A nanobody against a DUF2200 protein from Agarivorans

The surface this nanobody covers is mostly helical, edged by loops, with nonpolar side chains lying among charged and polar ones. It belongs to a DUF2200 domain-containing protein from Agarivorans, and the sequence used may be a single domain of it.

Target: MKSTQEQDDQIANMVFSKIYPLYLTKVEKKARTSNELNQVISWLTGYSEAVLQKHINGSATFEAFFADATINPNAKLITGKICGYKVEEIDNPITQQVRYLDKLVDELAKGHELKKILRSA

Starting nanobody: QVQLVETGGGLVQPGGSLKLSCAASGSLADYFSVGWYRQAPGKQRELVATMDINGKIKSEDSVKGRFTISRDNAKNTVYLQMNSLKPEDTAVYYCNAQDYLKDFRHYWGQGTQVTVSS

In silico complex, binder last:
Amino acid sequence: MKSTQEQDDQIANMVFSKIYPLYLTKVEKKARTSNELNQVISWLTGYSEAVLQKHINGSATFEAFFADATINPNAKLITGKICGYKVEEIDNPITQQVRYLDKLVDELAKGHELKKILRSA
Amino acid sequence: QVQLVETGGGLVQPGGSLKLSCAASGSLADYFSVGWYRQAPGKQRELVATMDINGKIKSEDSVKGRFTISRDNAKNTVYLQMNSLKPEDTAVYYCNAQDYLKDFRHYWGQGTQVTVSS
Repeated sequence: MKSTQEQDDQIANMVFSKIYPLYLTKVEKKARTSNELNQVISWLTGYSEAVLQKHINGSATFEAFFADATINPNAKLITGKICGYKVEEIDNPITQQVRYLDKLVDELAKGHELKKILRSA
Repeated sequence: QVQLVETGGGLVQPGGSLKLSCAASGSLADYFSVGWYRQAPGKQRELVATMDINGKIKSEDSVKGRFTISRDNAKNTVYLQMNSLKPEDTAVYYCNAQDYLKDFRHYWGQGTQVTVSS
């Protein structure tokens, strides 16, 4: 099922630094760590720890956040449902990248091994 | 499933004040948006005031300057301070939370009655 234009616009305008605490809370409730969360985000975006910390403390929207990222070429191996959508079927590029991140965070919270979460060919 | 429980409703004279409270069963940090809606008899449920994850407050024009939304994350509680109450504020007031990680799903409390009458 495709996302709506209104939903795509809402997602693109969300501020990463305001969503990051939601991710952290979700994974810490399942005994995962901020270090593991940050490794997942860095893998997906290509950001160094220093650049990621700037975003965690910054004001970039997801649109700006992902526009400067170098998306891991193995991100296309992320498949399956998150929030009722199959991530591989999402048409809007920013929405797909955000949902890739949502999917990886969900896998971390479900206890998946980090080496399996970080897709390799 | 989040549970939202409103308290603080009641009967008040015009010009009076009430403070509504909404206790959440889970951390408010899990919610993209929290706030208050109301429904008067024979009318559709309408937004009163919400606070989103960015800290942005959205309020209905008719309550601006009179109603103030706030929250206490340590207590998992969101508040609505209602001042200068008018008879047209009479309604059932509902707490609402919107969960980004559940595709922006809305969760509702059972409501609390506010009646403004002399």

All structures and binding outcomes here come from prediction, and none is measured. Numbering runs sequentially along each chain, without an antibody scheme. Substitutions are always in the binder, and each variant is built on and compared with the reference, the best design so far.

1. What follows from A to V at position 29, F to R at 32, I to M at 53 and F to Y at 104? A29 grazes target L22, F32 meets target M14, I53 rests on target K18 and L22, and F104 covers target Q10, I11 and M14. Result: Predicted affinity is lower, and the variant has no reliable placement. Adding charge and polarity around target M14 may be costly.

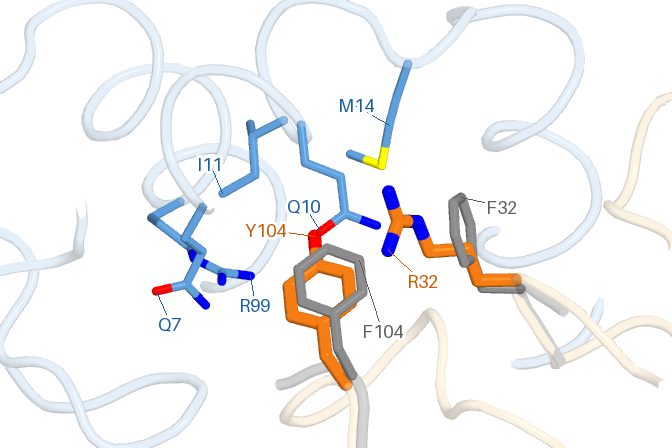
F to Y at 104 and F to R at 32, overlaid on the reference pose near target Q10, I11 and M14, with old side chains gray, new ones orange and target residues blue. Each close-up shows one of several predicted models, with close polar atoms joined by dashes; some don't hold up in repeat predictions, and the text doesn't count them.

2. How does the binder respond to F to P at position 32, I to V at 53, N to L at 54 and D to S at 103? The first two touch target M14, K18 and L22 between them, N54 touches target V15, and D103 lies against target C83 and forms a salt bridge with target R99. Result: It is predicted to bind worse, with no dependable pose. Proline removes an aromatic ring and restricts the CDR1 backbone, one possible cause among several.

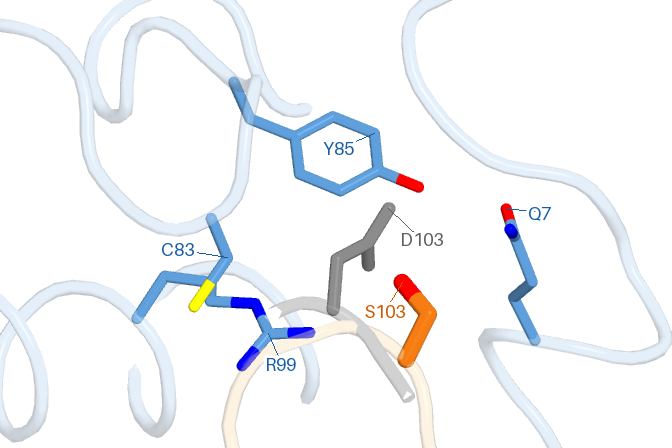
D to S at 103, near target C83, Y85 and R99.

3. What about Y to R at position 31, I to L at 53, N to T at 54 and Y to W at 100? Y31 has no steady contact, while I53 and N54 line target V15, K18 and L22. Y100, in CDR3, nestles against target M14, I19 and D102, hydrogen bonding to the last. Result: The variant underperforms in silico and its position is uncertain. Tryptophan is bulkier and lacks the hydroxyl, though its effect is not isolated.

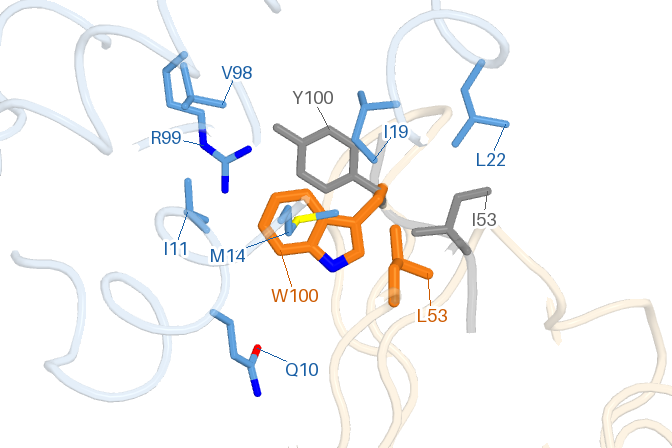
Y to W at 100 and I to L at 53, near target M14, I19 and L22.

4. What comes of S to N at position 27, I to V at 53, D to V at 103 and F to L at 104? S27 makes no lasting contact, whereas the others meet target K18 and L22, C83 and R99, and Q10, I11 and M14, respectively. Result: The predicted effect is negative, and no convincing complex emerges. Valine cannot hydrogen bond to target R99 and leucine offers less surface than phenylalanine, so either may contribute.

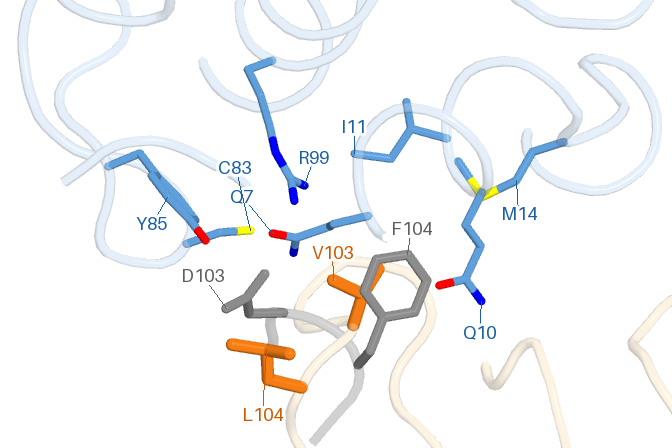
F to L at 104 and D to V at 103, overlaid on the reference pose near target Q10, M14 and R99.

5. How do L to F at position 101 and D to N at 103 fare? L101 leans on target Y23 and K26, and D103 pairs with target R99 beside C83. Result: Predicted affinity is much higher, and this variant becomes the reference. F101 keeps leucine's partners and adds target L22. N103 stays against target C83, trading the salt bridge for a hydrogen bond to R99, and binder N54 gains target K18. The ring probably covers more nonpolar surface, and a neutral amide is cheaper to bury than a carboxylate, but their shares cannot be separated.

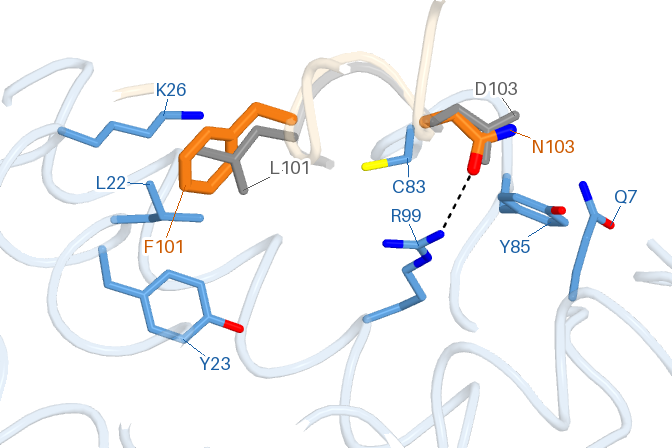
L to F at 101 and D to N at 103, near target L22, Y23, K26 and R99.

6. What happens with N to M at position 54 and Y to E at 100? N54 touches target V15 and K18. Y100 sits on target M14 and I19 and, in this reference, hydrogen bonds to target Y23 and D102. Result: The pair is predicted to weaken binding greatly, leaving no trustworthy pose. Glutamate would put a negative charge beside target D102 and remove the ring, making it the likelier cause.

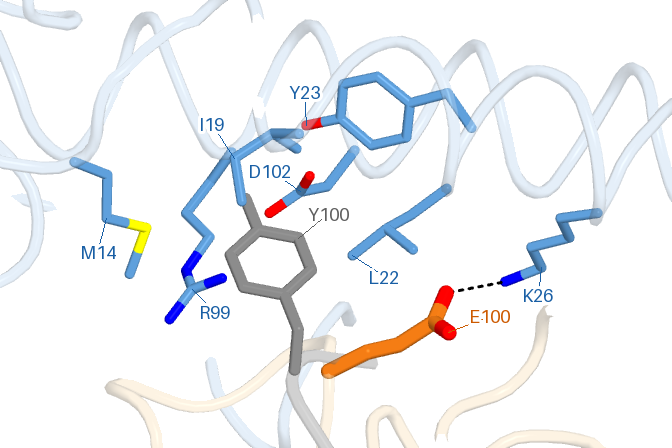
Y to E at 100, near target M14, I19, Y23 and D102.

7. And N to Y at position 54 with Y to F at 100? Again N54 starts against target V15 and K18, and Y100 is bonded to target Y23 and D102. Result: This variant is predicted to bind worse. Y54 keeps its neighbours and adds a hydrogen bond to the backbone of target V15. F100 touches target M14, I19 and Y23 but loses D102 and the hydrogen bonds, which suggests that the hydroxyl matters.

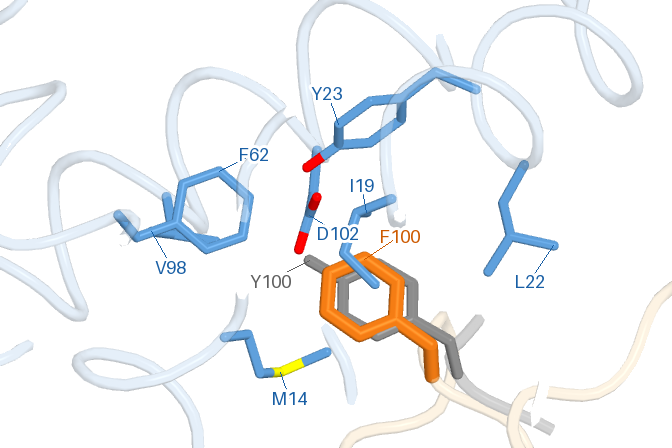
Y to F at 100, near target M14, I19, Y23 and D102.

8. What is the effect of Y to I at position 100 and N to D at 103? Y100 spans target M14, I19, Y23 and D102, while N103 touches target C83 and hydrogen bonds to R99. Result: Predicted affinity is far lower, without a credible pose. Aspartate was accommodated in the starting design, so suspicion falls more on isoleucine, which has neither ring nor hydroxyl.

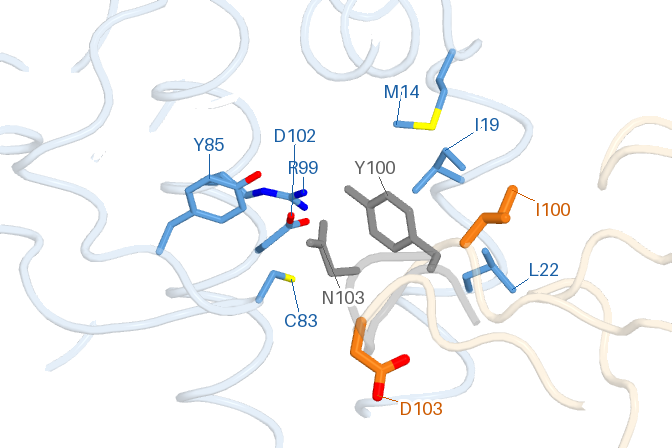
Y to I at 100 and N to D at 103, overlaid on the reference pose near target I19, R99 and D102.

9. Where do I to R at position 53 and N to R at 103 lead? I53 contacts target K18 and L22, and N103 contacts target C83 and R99. Result: The variant underperforms badly in silico and finds no settled placement. Each arginine would face a positive target side chain, K18 or R99, so repulsion is plausible.

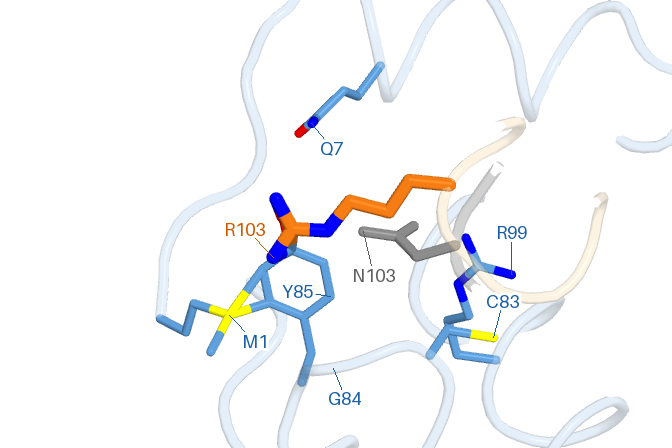
N to R at 103, near target Q7, C83 and R99.

10. What of F to L at position 32, I to V at 53, Y to D at 100 and F to S at 104? The three aromatic residues all meet target M14, F32 and Y100 also meet target I19, and I53 lies on target K18 and L22. Result: The predicted effect is strongly negative, and the complex is poorly defined. The variant probably strips the cover from target M14 while setting an acid near target D102.

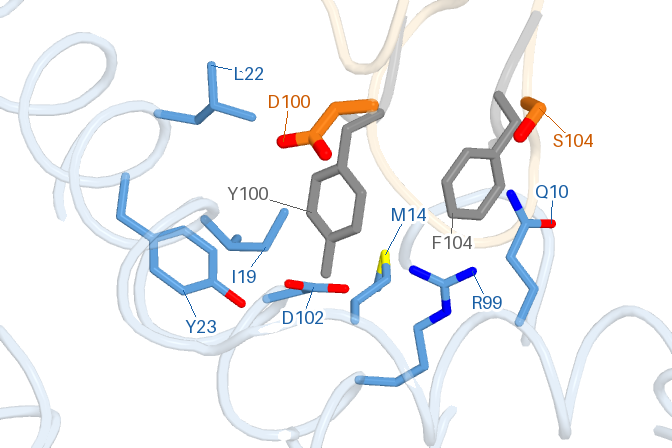
Y to D at 100 and F to S at 104, overlaid on the reference pose near target Q10, M14 and D102.

11. How does Y to A at position 31 with N to Q at 103 compare? Y31 only brushes target L22, and N103 hydrogen bonds to target R99 beside C83. Result: Predicted affinity is lower. A31 has no steady contact, and Q103 touches target C83 and Y85 but misses R99. Binder N54 gains hydrogen bonds to the target backbone, yet binder D30 loses its salt bridge with target K29 and F104 leaves target Q10. The longer amide may fit less well, though alanine could also shift CDR1.

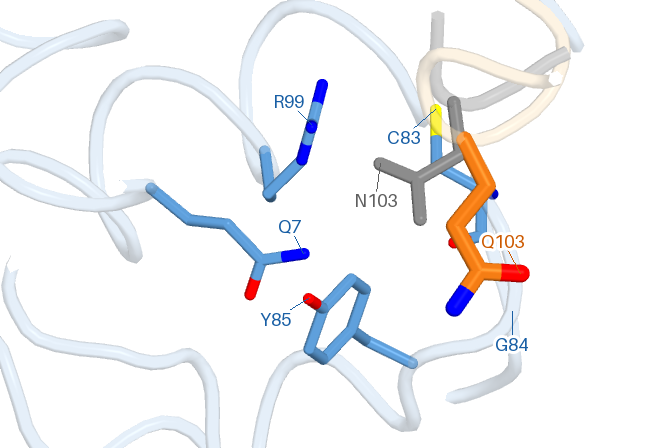
N to Q at 103, near target C83, Y85 and R99.

12. What do A to Q at position 29 and N to M at 54 bring? A29 skims target L22, and N54 lies against target V15 and K18. Result: They are predicted to strengthen binding greatly, and both enter the reference. Q29 still only skims target L22, but M54 stretches across target M14, V15, K18 and I19. Binder N103 adds a hydrogen bond to target Q7, while I53 leaves target K18 and Y100 leaves target I19. Flexible, nonpolar methionine seems to suit this patch, which further implicates glutamate in variant 6, although Q29 may also help.

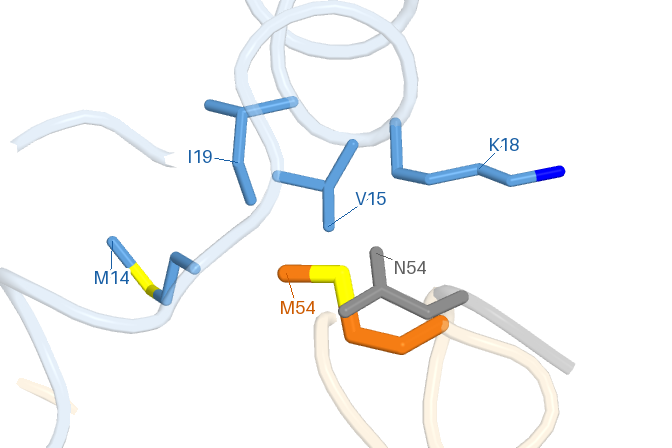
N to M at 54, near target M14, V15, K18 and I19.

13. What follows from Y to R at position 100 and N to I at 103? Y100 touches target M14 and hydrogen bonds to D102, and N103 bonds to target Q7 and R99 beside C83. Result: The variant is predicted to bind much worse and cannot be placed reliably. Arginine could in principle pair with target D102 but may fit poorly, and isoleucine cannot make the amide's hydrogen bonds.

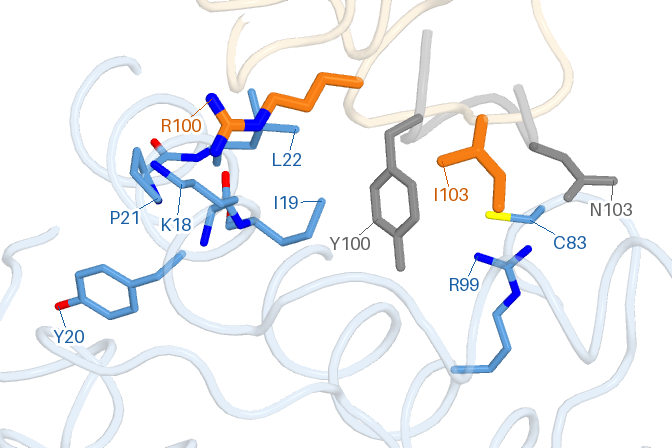
Y to R at 100 and N to I at 103, overlaid on the reference pose near target I19, C83 and R99.

14. How do F to Y at position 32 and I to Q at 53 perform? F32 covers target M14 and I19, and I53 meets target I19 and L22. Result: Predicted affinity is much lower. Y32 adds target L22, while Q53 retains only L22. Binder D52 gains a salt bridge with target K18 and Y100 gains target I19 and L22, but M54 pulls away from target M14, V15 and I19. A polar residue at 53 may dislodge CDR2 from the nonpolar patch.

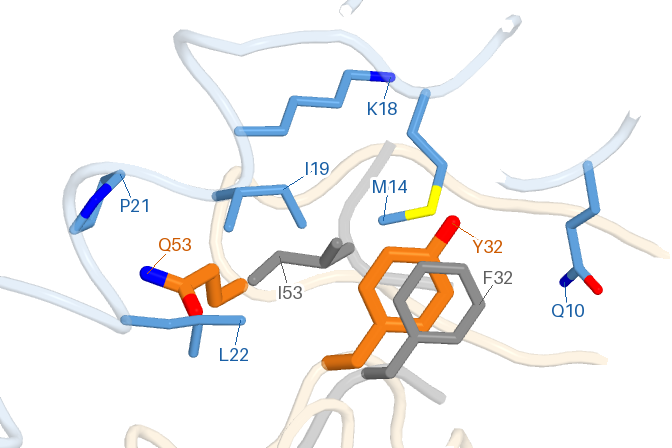
F to Y at 32 and I to Q at 53, near target M14, I19 and L22.

15. What about D to N at position 30 with Y to R at 100? D30 forms a salt bridge with target K29, and Y100 engages target M14 and D102. Result: The predicted effect is heavily negative, with no dependable pose. Neutralizing D30 may contribute, but the shared substitution with variant 13 points toward arginine at 100.

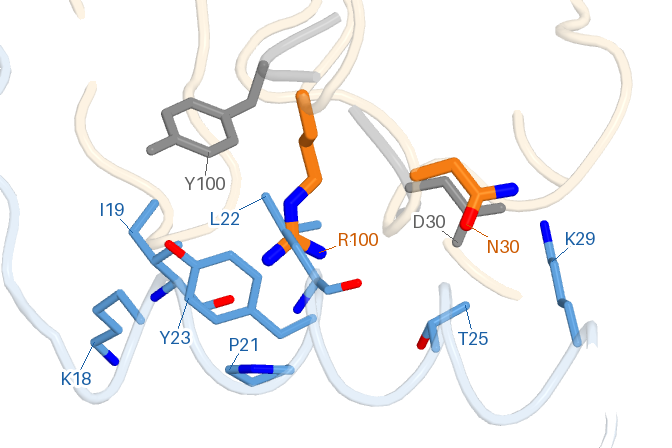
Y to R at 100 and D to N at 30, overlaid on the reference pose near target I19, L22 and K29.

16. What comes of F to Y at position 32, S to G at 33, I to V at 53 and R to A at 105? F32 touches target M14 and I19, I53 touches target I19 and L22, and S33 and R105 have no steady contact. Result: The variant outperforms in silico and becomes the reference. Y32 keeps the same partners, V53 lightly touches target K18, I19 and L22, and G33 and A105 make no lasting contact. Binder Y100 gains target I19 and Y23, perhaps because smaller neighbours let it settle, but the contacts single out no substitution. Tyrosine at 32 is evidently tolerable, which casts more suspicion on Q53 in variant 14.

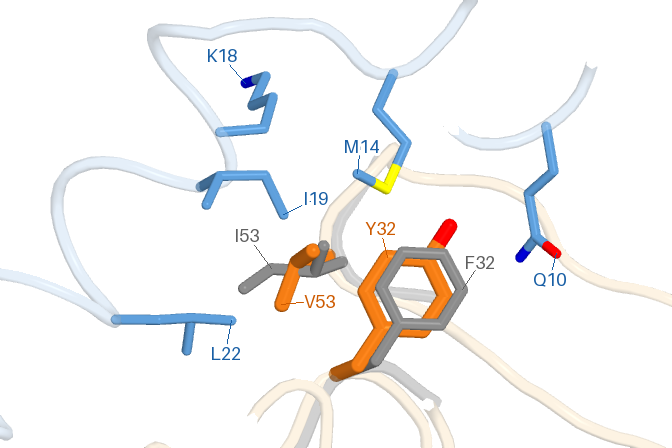
F to Y at 32 and I to V at 53, near target M14, K18, I19 and L22.

Variant 16 is the best design overall, with a confidently modelled interface and much higher predicted affinity than the start. It carries the substitutions of variants 5, 12 and 16.

Final nanobody: QVQLVETGGGLVQPGGSLKLSCAASGSLQDYYGVGWYRQAPGKQRELVATMDVMGKIKSEDSVKGRFTISRDNAKNTVYLQMNSLKPEDTAVYYCNAQDYFKNFAHYWGQGTQVTVSS

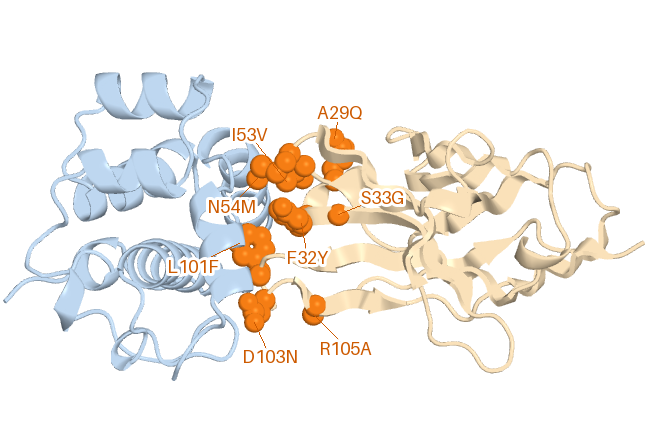
The final complex, with the target pale blue, the binder pale orange and side chains that differ from the start as orange spheres.

The predictions favor a binder that surrounds target M14 and I19 with aromatic and other nonpolar side chains. Tyrosine at 100 appears central, with its ring on that patch and a hydrogen bond to target D102, and every variant replacing it is predicted to bind worse. The favored companions are aromatic rings at 32 and 104 against target M14, methionine at 54 along target V15 and K18, valine or isoleucine at 53, and phenylalanine at 101 against target L22, Y23 and K26. Among the polar contacts, the models favor asparagine at 103 for target Q7 and R99, and retain aspartate at 30 for target K29. They argue against charge at 100, arginine or glutamine at 53, longer or nonpolar residues at 103, and losing the rings around target M14, though each of these is seen only alongside other substitutions.